Biochemist: Which surface of this 3'-5' exonuclease from Fusobacteriaceae does our 73-residue minibinder cover?

The target is: MKLLFIDTETGGTNEKENSLLSIALICWENKKNLDKAEFFVKEEEYNVTEIAMKINQLDLEIIKKIGLEKQEVVKKINEFIKKNFTNEKAILCGHNVNFDIKFLKELYSEVGKDYEEFISYRSLDTASIFRFFSIAGKFNGKEINSLDDAIKYFNLSFDNRHTAMGDIEKTVEVFNKLIDSSK

The starting binder is: MRRRYYRMSKEELKEEIEELERGKKEYLEEAEREGYSEDDVAARTSLYEKWMSRLRSYLEAHEREERRRRRRQ

Here is the predicted structure of the unmutated complex.
């Protein structure tokens, strides 16, 4: 089963008002990262909060220079999906992924494209999977409440935990460890 | 593309985490009072958790770098 892992960086909490700044994608199958893409979104004027920018540490002047227009971003996402998910809709996967989905749906709506043409309405939230494994007793009585807790539990590296691509790569590493634990 | 994640000091990181915790709590109280939809509440709370997780990761990076420096000395 192929999954489309996603992580985003945003200017705030409201997909209707705050800017989507970056999107990172990984095509995953059988514990392997088959393909990766990362896009930065150009805006004529960014709608961001101070706290969001402190957290994401993105430089808006750089994003404005190297970012893609919204129509081109959607085109490239659809091309990435068509290339990697032949004859199947992509199932999005990520940590608390509903947040990312709301921003992605807004992006598609803004450019007049059908989100569900290439992307399934079904998704897989790794945060819920952590909760299931905790309930099932798979963490030896430890409470795993965050991606960081899982990284520590599985003794994984914290390197590159400062970008959307880095975060999504760590989410995949933890996800692979959870698969191994279920066998 | 990104600035160095050590741009914020450890003290600044702790203060921001505390502010986010308070903001989440206040939001949840408002959501109960005003009857916000479950979808909206889930989306907003997951963002608070994602942001706090990112800041905690920056704090852990500070601690790892300090340990690395001590070992080299």
């Amino acid at each position: 089963m192929k999954l489309l892992f996603i992580d985003t960086e945003t200017g705030g909490t409201n997909e209707k008002e705050n800017s989507l700044l970056s999107i990172a994608l990984i095509c995953w199958e059988n514990k392997k990262n088959l393909d990766k893409a990362e896009f930065f979104v150009k805006e004529e004027e960014y709608n961001v909060t101070e706290i969001a920018m402190k957290i994401n540490q993105l430089d808006l002047e750089i994003i404005k220079k190297i970012g893609l227009e919204k129509q081109e971003v959607v085109k490239k996402i659809n091309e990435f999906i068509k290339k990697n998910f032949t004859n199947e809709k992509a199932i999005l996967c990520g940590h608390n992924v509903n947040f990312d989905i709301k921003f992605l749906k807004e992006l598609y709506s803004e450019v007049g494209k059908d989100y569900e043409e290439f992307i399934s309405y079904r998704s897989l939230d790794t945060a819920s999977i952590f909760r299931f494994f905790s309930i099932a007793g798979k963490f030896n009585g430890k409470e795993i409440n965050s991606l960081d807790d899982a990284i520590k539990y599985f003794n994984l590296s914290f390197d590159n935990r400062h970008t959307a691509m880095g975060d999504i790569e760590k989410t995949v590493e933890v996800f692979n460890k959870l698969i191994d634990s279920s066998k | 593309m990104r600035r160095r994640y050590y741009r914020m000091s450890k003290e600044e990181l702790k203060e921001e985490i505390e502010e986010l915790e308070r903001g989440k709590k206040e939001y949840l109280e408002e959501a109960e009072r005003e009857g916000y939809s479950e979808d909206d509440v889930a989306a907003r709370t997951s963002l608070y958790e994602k942001w706090m997780s990112r800041l905690r990761s920056y704090l852990e990076a500070h601690e790892r770098e300090e340990r690395r420096r001590r070992r080299r000395q």

Structural biologist: Mainly through its second helix, it covers the target's acidic D7, E9 and D167, the greasy I51 and I55, and a stretch from T13 to F99 and K102. Its far end reaches the target loop carrying F158, R161 and H162. All structures and binding effects here are computed, not measured.

Biochemist: In the binder's opening loop, R3 pairs with target D59 and Y5 grazes Q57. In its second helix, E49 brushes target N96 and R64 rests on F158. With R3Q/Y5H/E49S/R64E, should we expect improvement?

Structural biologist: No, expect no meaningful change, so the starting design remains the current lead. The variant cannot be placed reliably, leaving its contacts unknown.

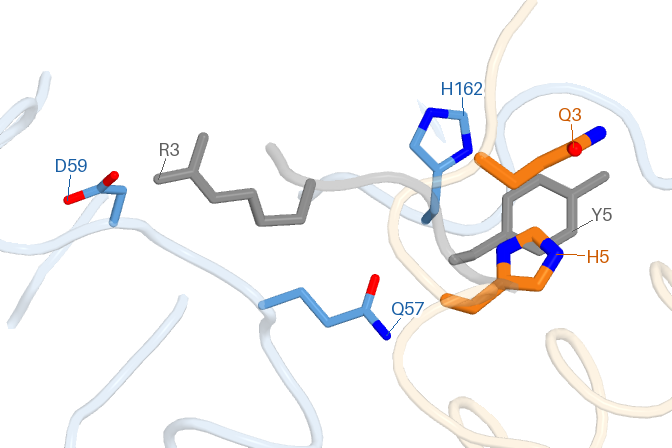
R3Q and Y5H near target Q57, D59 and H162, overlaid on the earlier pose, with old side chains gray, new ones orange and target residues blue. In every panel, a dashed line is a polar contact in that particular model; the description keeps to bonds found in a majority of the models.

Biochemist: Binder R4 grazes target Q57, while A61 in the second helix has no steady partner. Before I order R4P/A61L, does it hurt binding?

Structural biologist: No, it is predicted to help, and becomes the current lead. The pose shifts, P4 settles against target Q57, and L61 just reaches F158 and D159. Proline may stiffen the loop, but neither mutation can be credited separately.

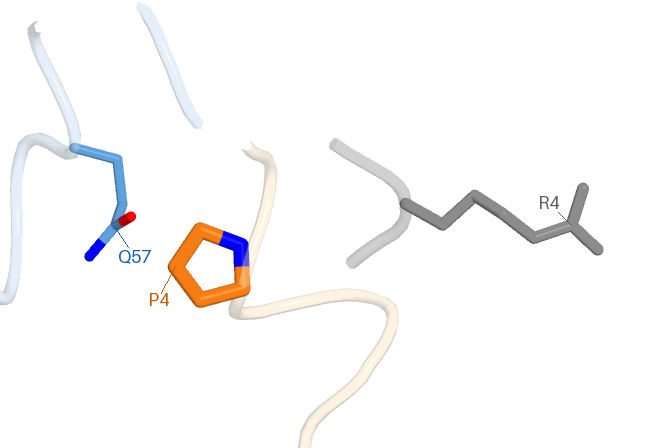
R4P beside target Q57, with the old binder overlaid on the new pose.

Biochemist: Binder R44, in the second helix, lies against target T13 and hydrogen-bonds to it. Would R44A beat the current lead?

Structural biologist: Most likely, by a wide margin, so we carry it forward. A44 still touches target T13, while binder A43 gains F99 and binder D39 gains K102. Removing bulk probably lets the helix seat better, outweighing the lost hydrogen bond.

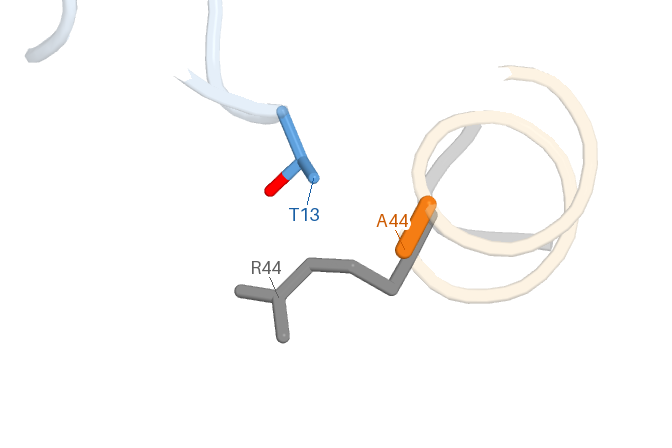
R44A beside target T13.

Biochemist: Mid-helix, binder R54 forms salt bridges with target E9 and D167, contacts R161 and H162, and bonds to the R161 backbone. Rate R54K.

Structural biologist: Harmful, most likely. Lysine keeps the salt bridges but loses the loop contacts. Charge alone seems insufficient: arginine's broad, flat tip can engage acids and backbone together.

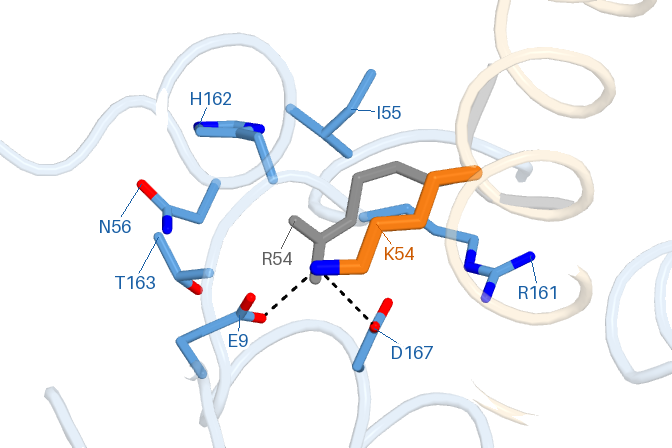
R54K among target E9, R161, H162 and D167.

Biochemist: Along that helix, D40 pairs with target K102, S57 bonds to R161, E60 pairs with K152, and R64 bonds to N155 and L156. The last three also touch target F158. What does D40Y/S57E/E60W/R64M do to the complex?

Structural biologist: It is predicted to weaken it severely, and no dependable pose emerges. Lost salt bridges and added bulk are both plausible causes.

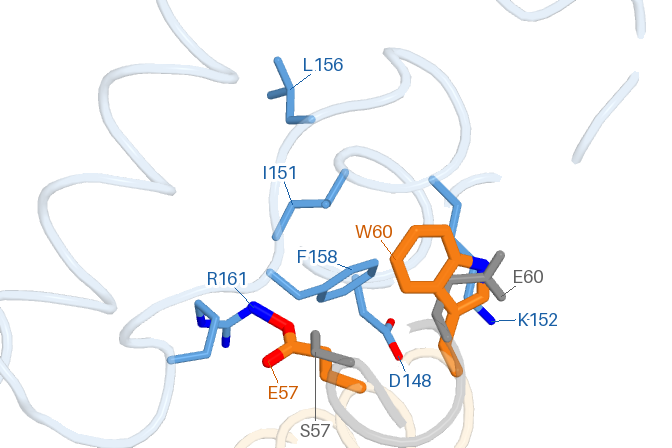
S57E and E60W near target K152, F158 and R161.

Biochemist: Binder L20, in the first helix, touches target I51 and I55. L47, in the second, covers G12, T13 and F99, while R54 holds the acids and Y58 bonds to R161 and H162. Is L20I/L47N/R54F/Y58E stronger or weaker than the current lead?

Structural biologist: Far weaker in the prediction, with no trustworthy placement. Phenylalanine cannot replace arginine's salt bridges, though any of these mutations could contribute.

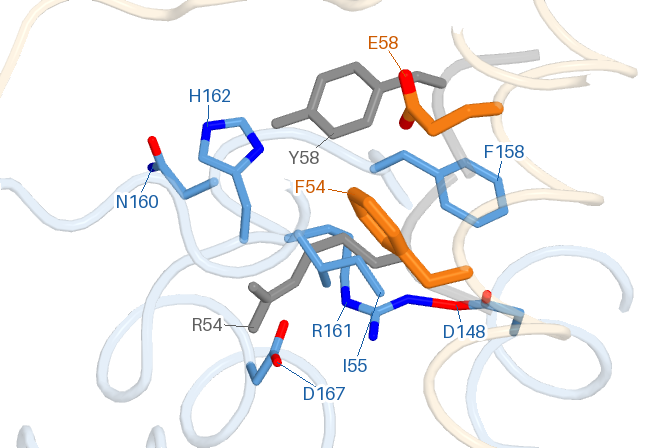
R54F and Y58E near target R161, H162 and D167.

Biochemist: Binder Y5 touches target I55 and Q57, and R7 has no steady partner. Y58 and E60 still engage target R161, H162, K152 and F158. Should Y5W/R7K/Y58W/E60I improve things?

Structural biologist: Yes, improvement is expected, and this becomes the current lead. W58 spans target I55, Q57 and H162 and bonds to the R161 backbone. I60 gives up the salt bridge but stays on F158. W5 loses steady contact, and K7 skims Q57. Better nonpolar packing may explain the gain, though no mutation is isolated.

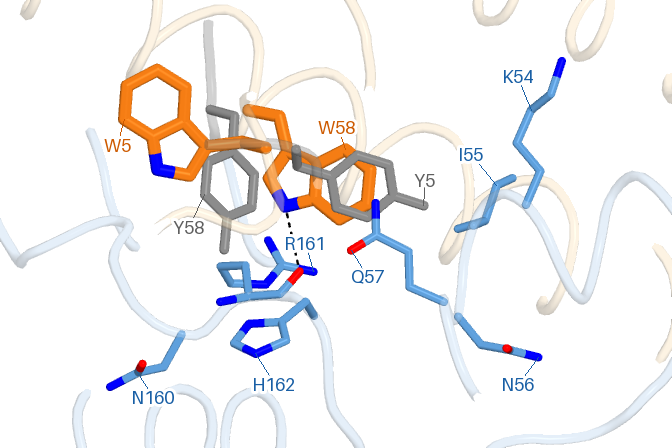
Y58W and Y5W near target I55, Q57, R161 and H162.

Biochemist: Binder I60 now leans on target F158. Before I order I60K, does it hurt?

Structural biologist: Yes, predicted binding suffers badly. K60 still reaches target F158 but brings positive charge close to K152, and distant contacts with N98 and K102 disappear. Repulsion is the likely cause, since glutamate paired with K152 and isoleucine is uncharged.

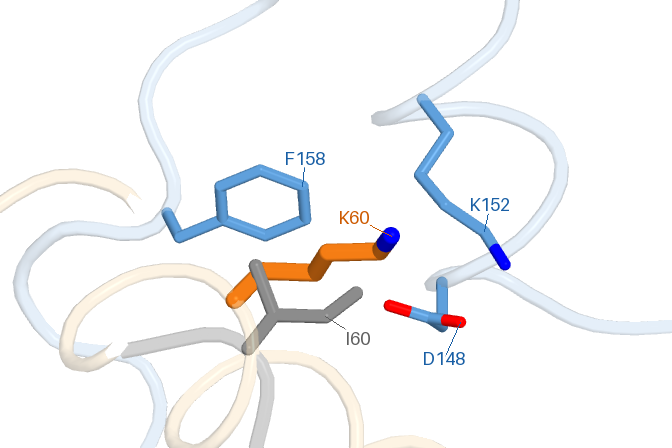
I60K near target D148, K152 and F158.

Biochemist: Binder A43 touches target K102, L47 covers G12, T13 and F99, R56 pairs with D148, and W58 spans I55 to H162. Would A43I/L47S/R56H/W58H beat the current lead?

Structural biologist: Probably not; it would fall far short. I43 adds target N98 and F99, but S47 keeps only T13, H56 hardly reaches D148, and H58 has no steady partner. The losses presumably swamp the gain.

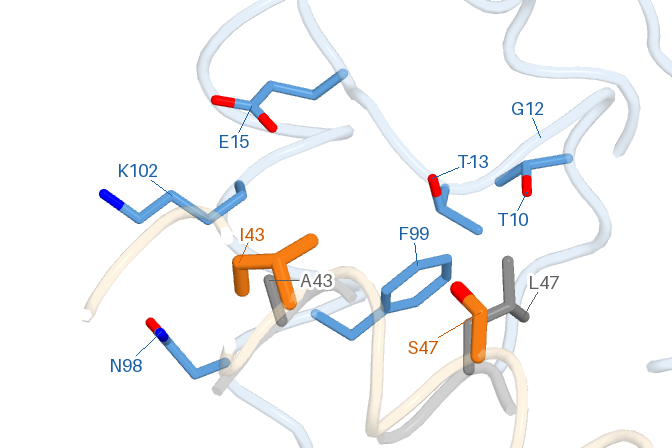
L47S and A43I near target G12, T13, F99 and K102.

Biochemist: Binder R3, in the opening loop, now makes no lasting target contact. Rate R3K.

Structural biologist: Harmful, most likely. K3 skims target Q57, and binder P4 and R54 each lose a contact with H162. The loop may rearrange, but the contacts offer no clear explanation.

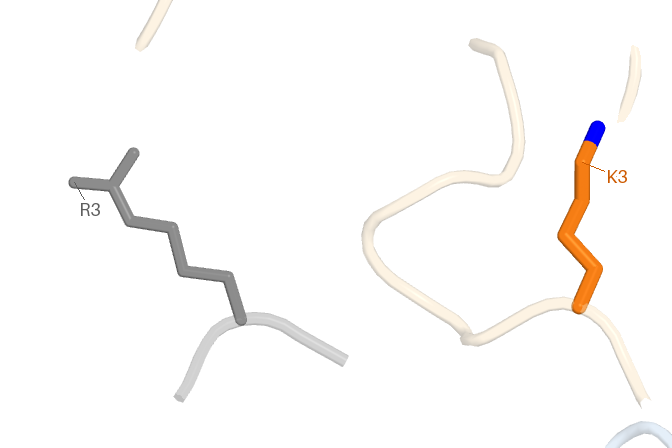
R3K, with the old binder overlaid on the new pose and no target residue close enough to draw.

Biochemist: Binder A44 and L47 both touch target T13, and L47 also covers G12 and F99. What does A44N/L47Y do to the complex?

Structural biologist: It weakens it greatly, by prediction. N44 scarcely meets target T13, Y47 loses G12, and binder K50 loses its salt bridge to E9. Together, the larger side chains may crowd this patch.

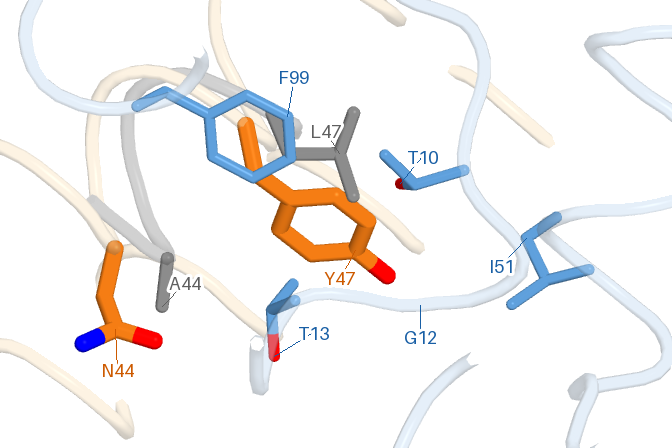
L47Y and A44N near target G12, T13 and F99.

Biochemist: Binder L20 rests on target I51, and R56 pairs with D148. Is L20W/R56K stronger or weaker?

Structural biologist: Much weaker, as modelled. The pose shifts, W20 touches target I51 and K54, and K56 stays beside D148 without the salt bridge. Either the bulky ring or the lost pairing could be responsible.

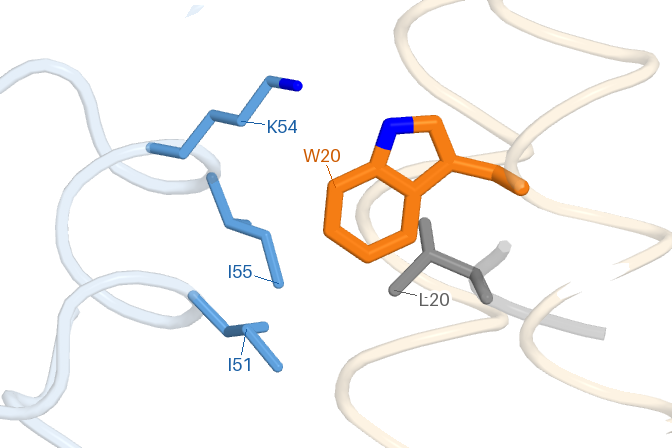
L20W near target I51, K54 and I55.

Biochemist: Binder R54 bridges target E9 and D167 and bonds to the backbone of I55, R161 and H162. R56 holds D148. Should R54Q/R56H improve binding?

Structural biologist: No, expect a steep decline. Q54 touches target I55 and hydrogen-bonds to D167, while H56 only brushes D148. Both lose their salt bridges, which suggests these acids want positive partners.

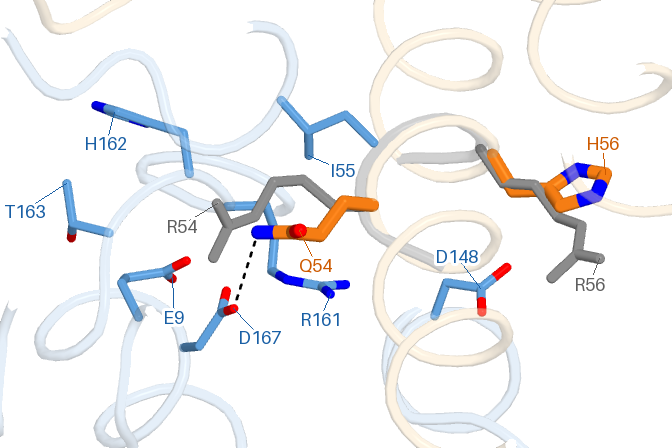
R54Q and R56H near target E9, D148 and D167.

Biochemist: Binder D39 engages target N98 and K102. Further along the helix, S53 bonds to D148 and R161, R56 pairs with D148, and S57 meets F158 and R161. Does D39H/S53K/R56L/S57R hurt?

Structural biologist: Yes, predicted binding suffers heavily, and the pose is unresolved. Salt bridges are removed, and long positive side chains replacing the serines may crowd and repel target R161.

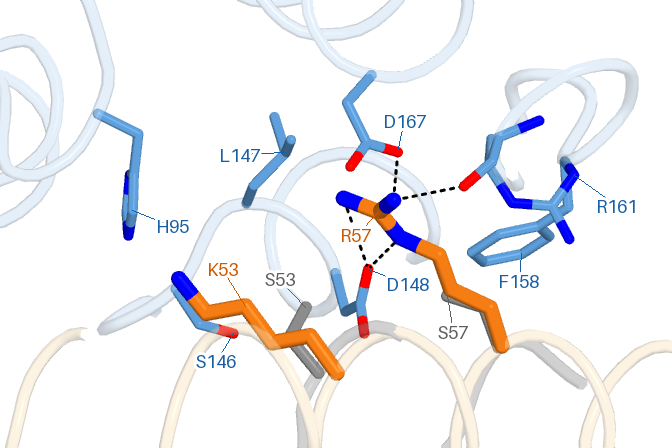
S57R and S53K near target D148, F158 and R161.

Biochemist: Binder K7 skims target Q57, S46 touches N96, L47 covers G12, T13 and F99, and W51 lies across I51, A52 and I55. Would K7R/S46G/L47Y/W51K beat the current lead?

Structural biologist: Probably not; they'd be even, so the current lead stays. R7 still skims target Q57, G46 only grazes N96, and Y47 keeps leucine's partners. K51 retains I55 and takes over the E9 salt bridge from binder K50, perhaps offsetting lost packing.

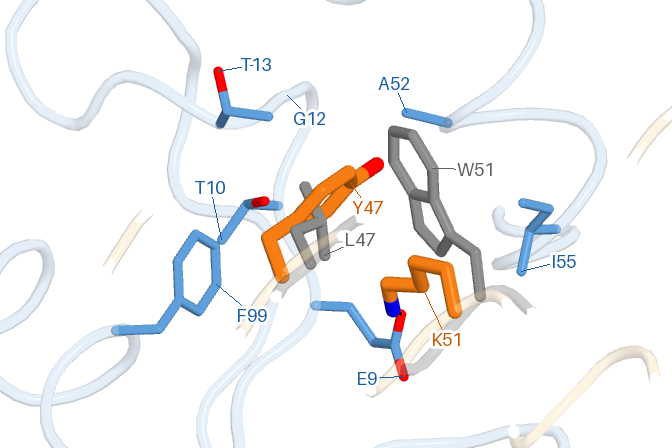
L47Y and W51K near target E9, T13, I55 and F99.

Biochemist: Take that same leucine, over target G12, T13 and F99. Rate L47Y alone.

Structural biologist: Harmful, most likely. Y47 gains a hydrogen bond to target T10 but loses G12, while binder A44 loses T13 and binder K50 loses E9. The ring seems to fit poorly unless its neighbours also change, as in the previous step.

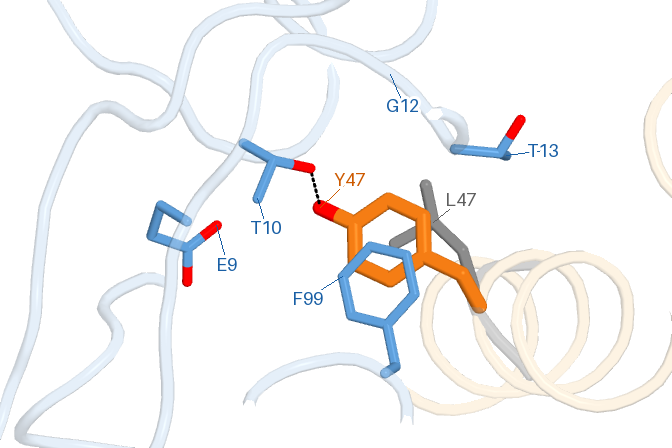
L47Y near target T10, G12, T13 and F99.

Biochemist: Binder R3 has no steady partner, and W51 covers target I51, A52 and I55. What does R3K/W51K do to the complex?

Structural biologist: It is predicted to weaken it sharply, leaving no credible pose. R3K was unfavorable alone, and losing tryptophan's nonpolar face may add to that, although W51K was tolerated in another combination.

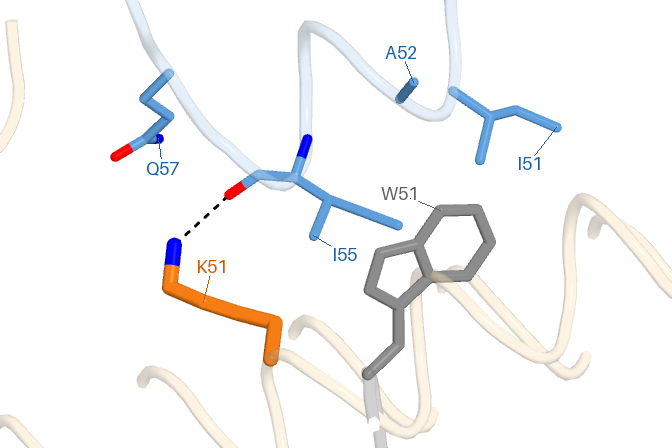
W51K near target I51, A52 and I55.

Biochemist: Which design comes out best, and what does this target want?

Structural biologist: The one carrying R4P/Y5W/R7K/R44A/Y58W/E60I/A61L, predicted to bind far better than the start, with a confidently modelled interface.

Its sequence is: MRRPWYKMSKEELKEEIEELERGKKEYLEEAEREGYSEDDVAAATSLYEKWMSRLRSWLILHEREERRRRRRQ

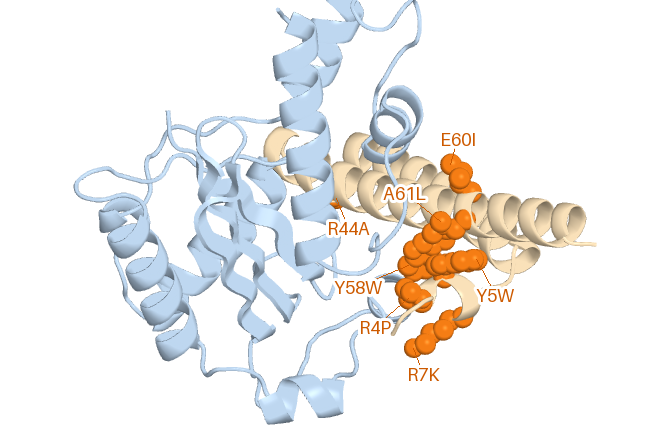
The final complex, with the target pale blue, the binder pale orange and side chains that differ from the start as orange spheres.

Structural biologist: The predictions favor arginine at binder position 54, reaching target E9, D167 and the nearby backbone, with binder K50 also serving the acids. Around that centre they favor nonpolar packing: small A44 and medium-sized L47 over target T13, W51 and W58 around target I55, and I60 and L61 against target F158. Binder R56 pairs with target D148, binder D39 and D40 pair with target K102, and the small serines at 53 and 57 bond to target R161, though these positions were only changed in groups.

The predictions argue against a long arginine at binder position 44, lysine at 54 or 3, tyrosine alone at 47, and positive charge at 60 beside target K152.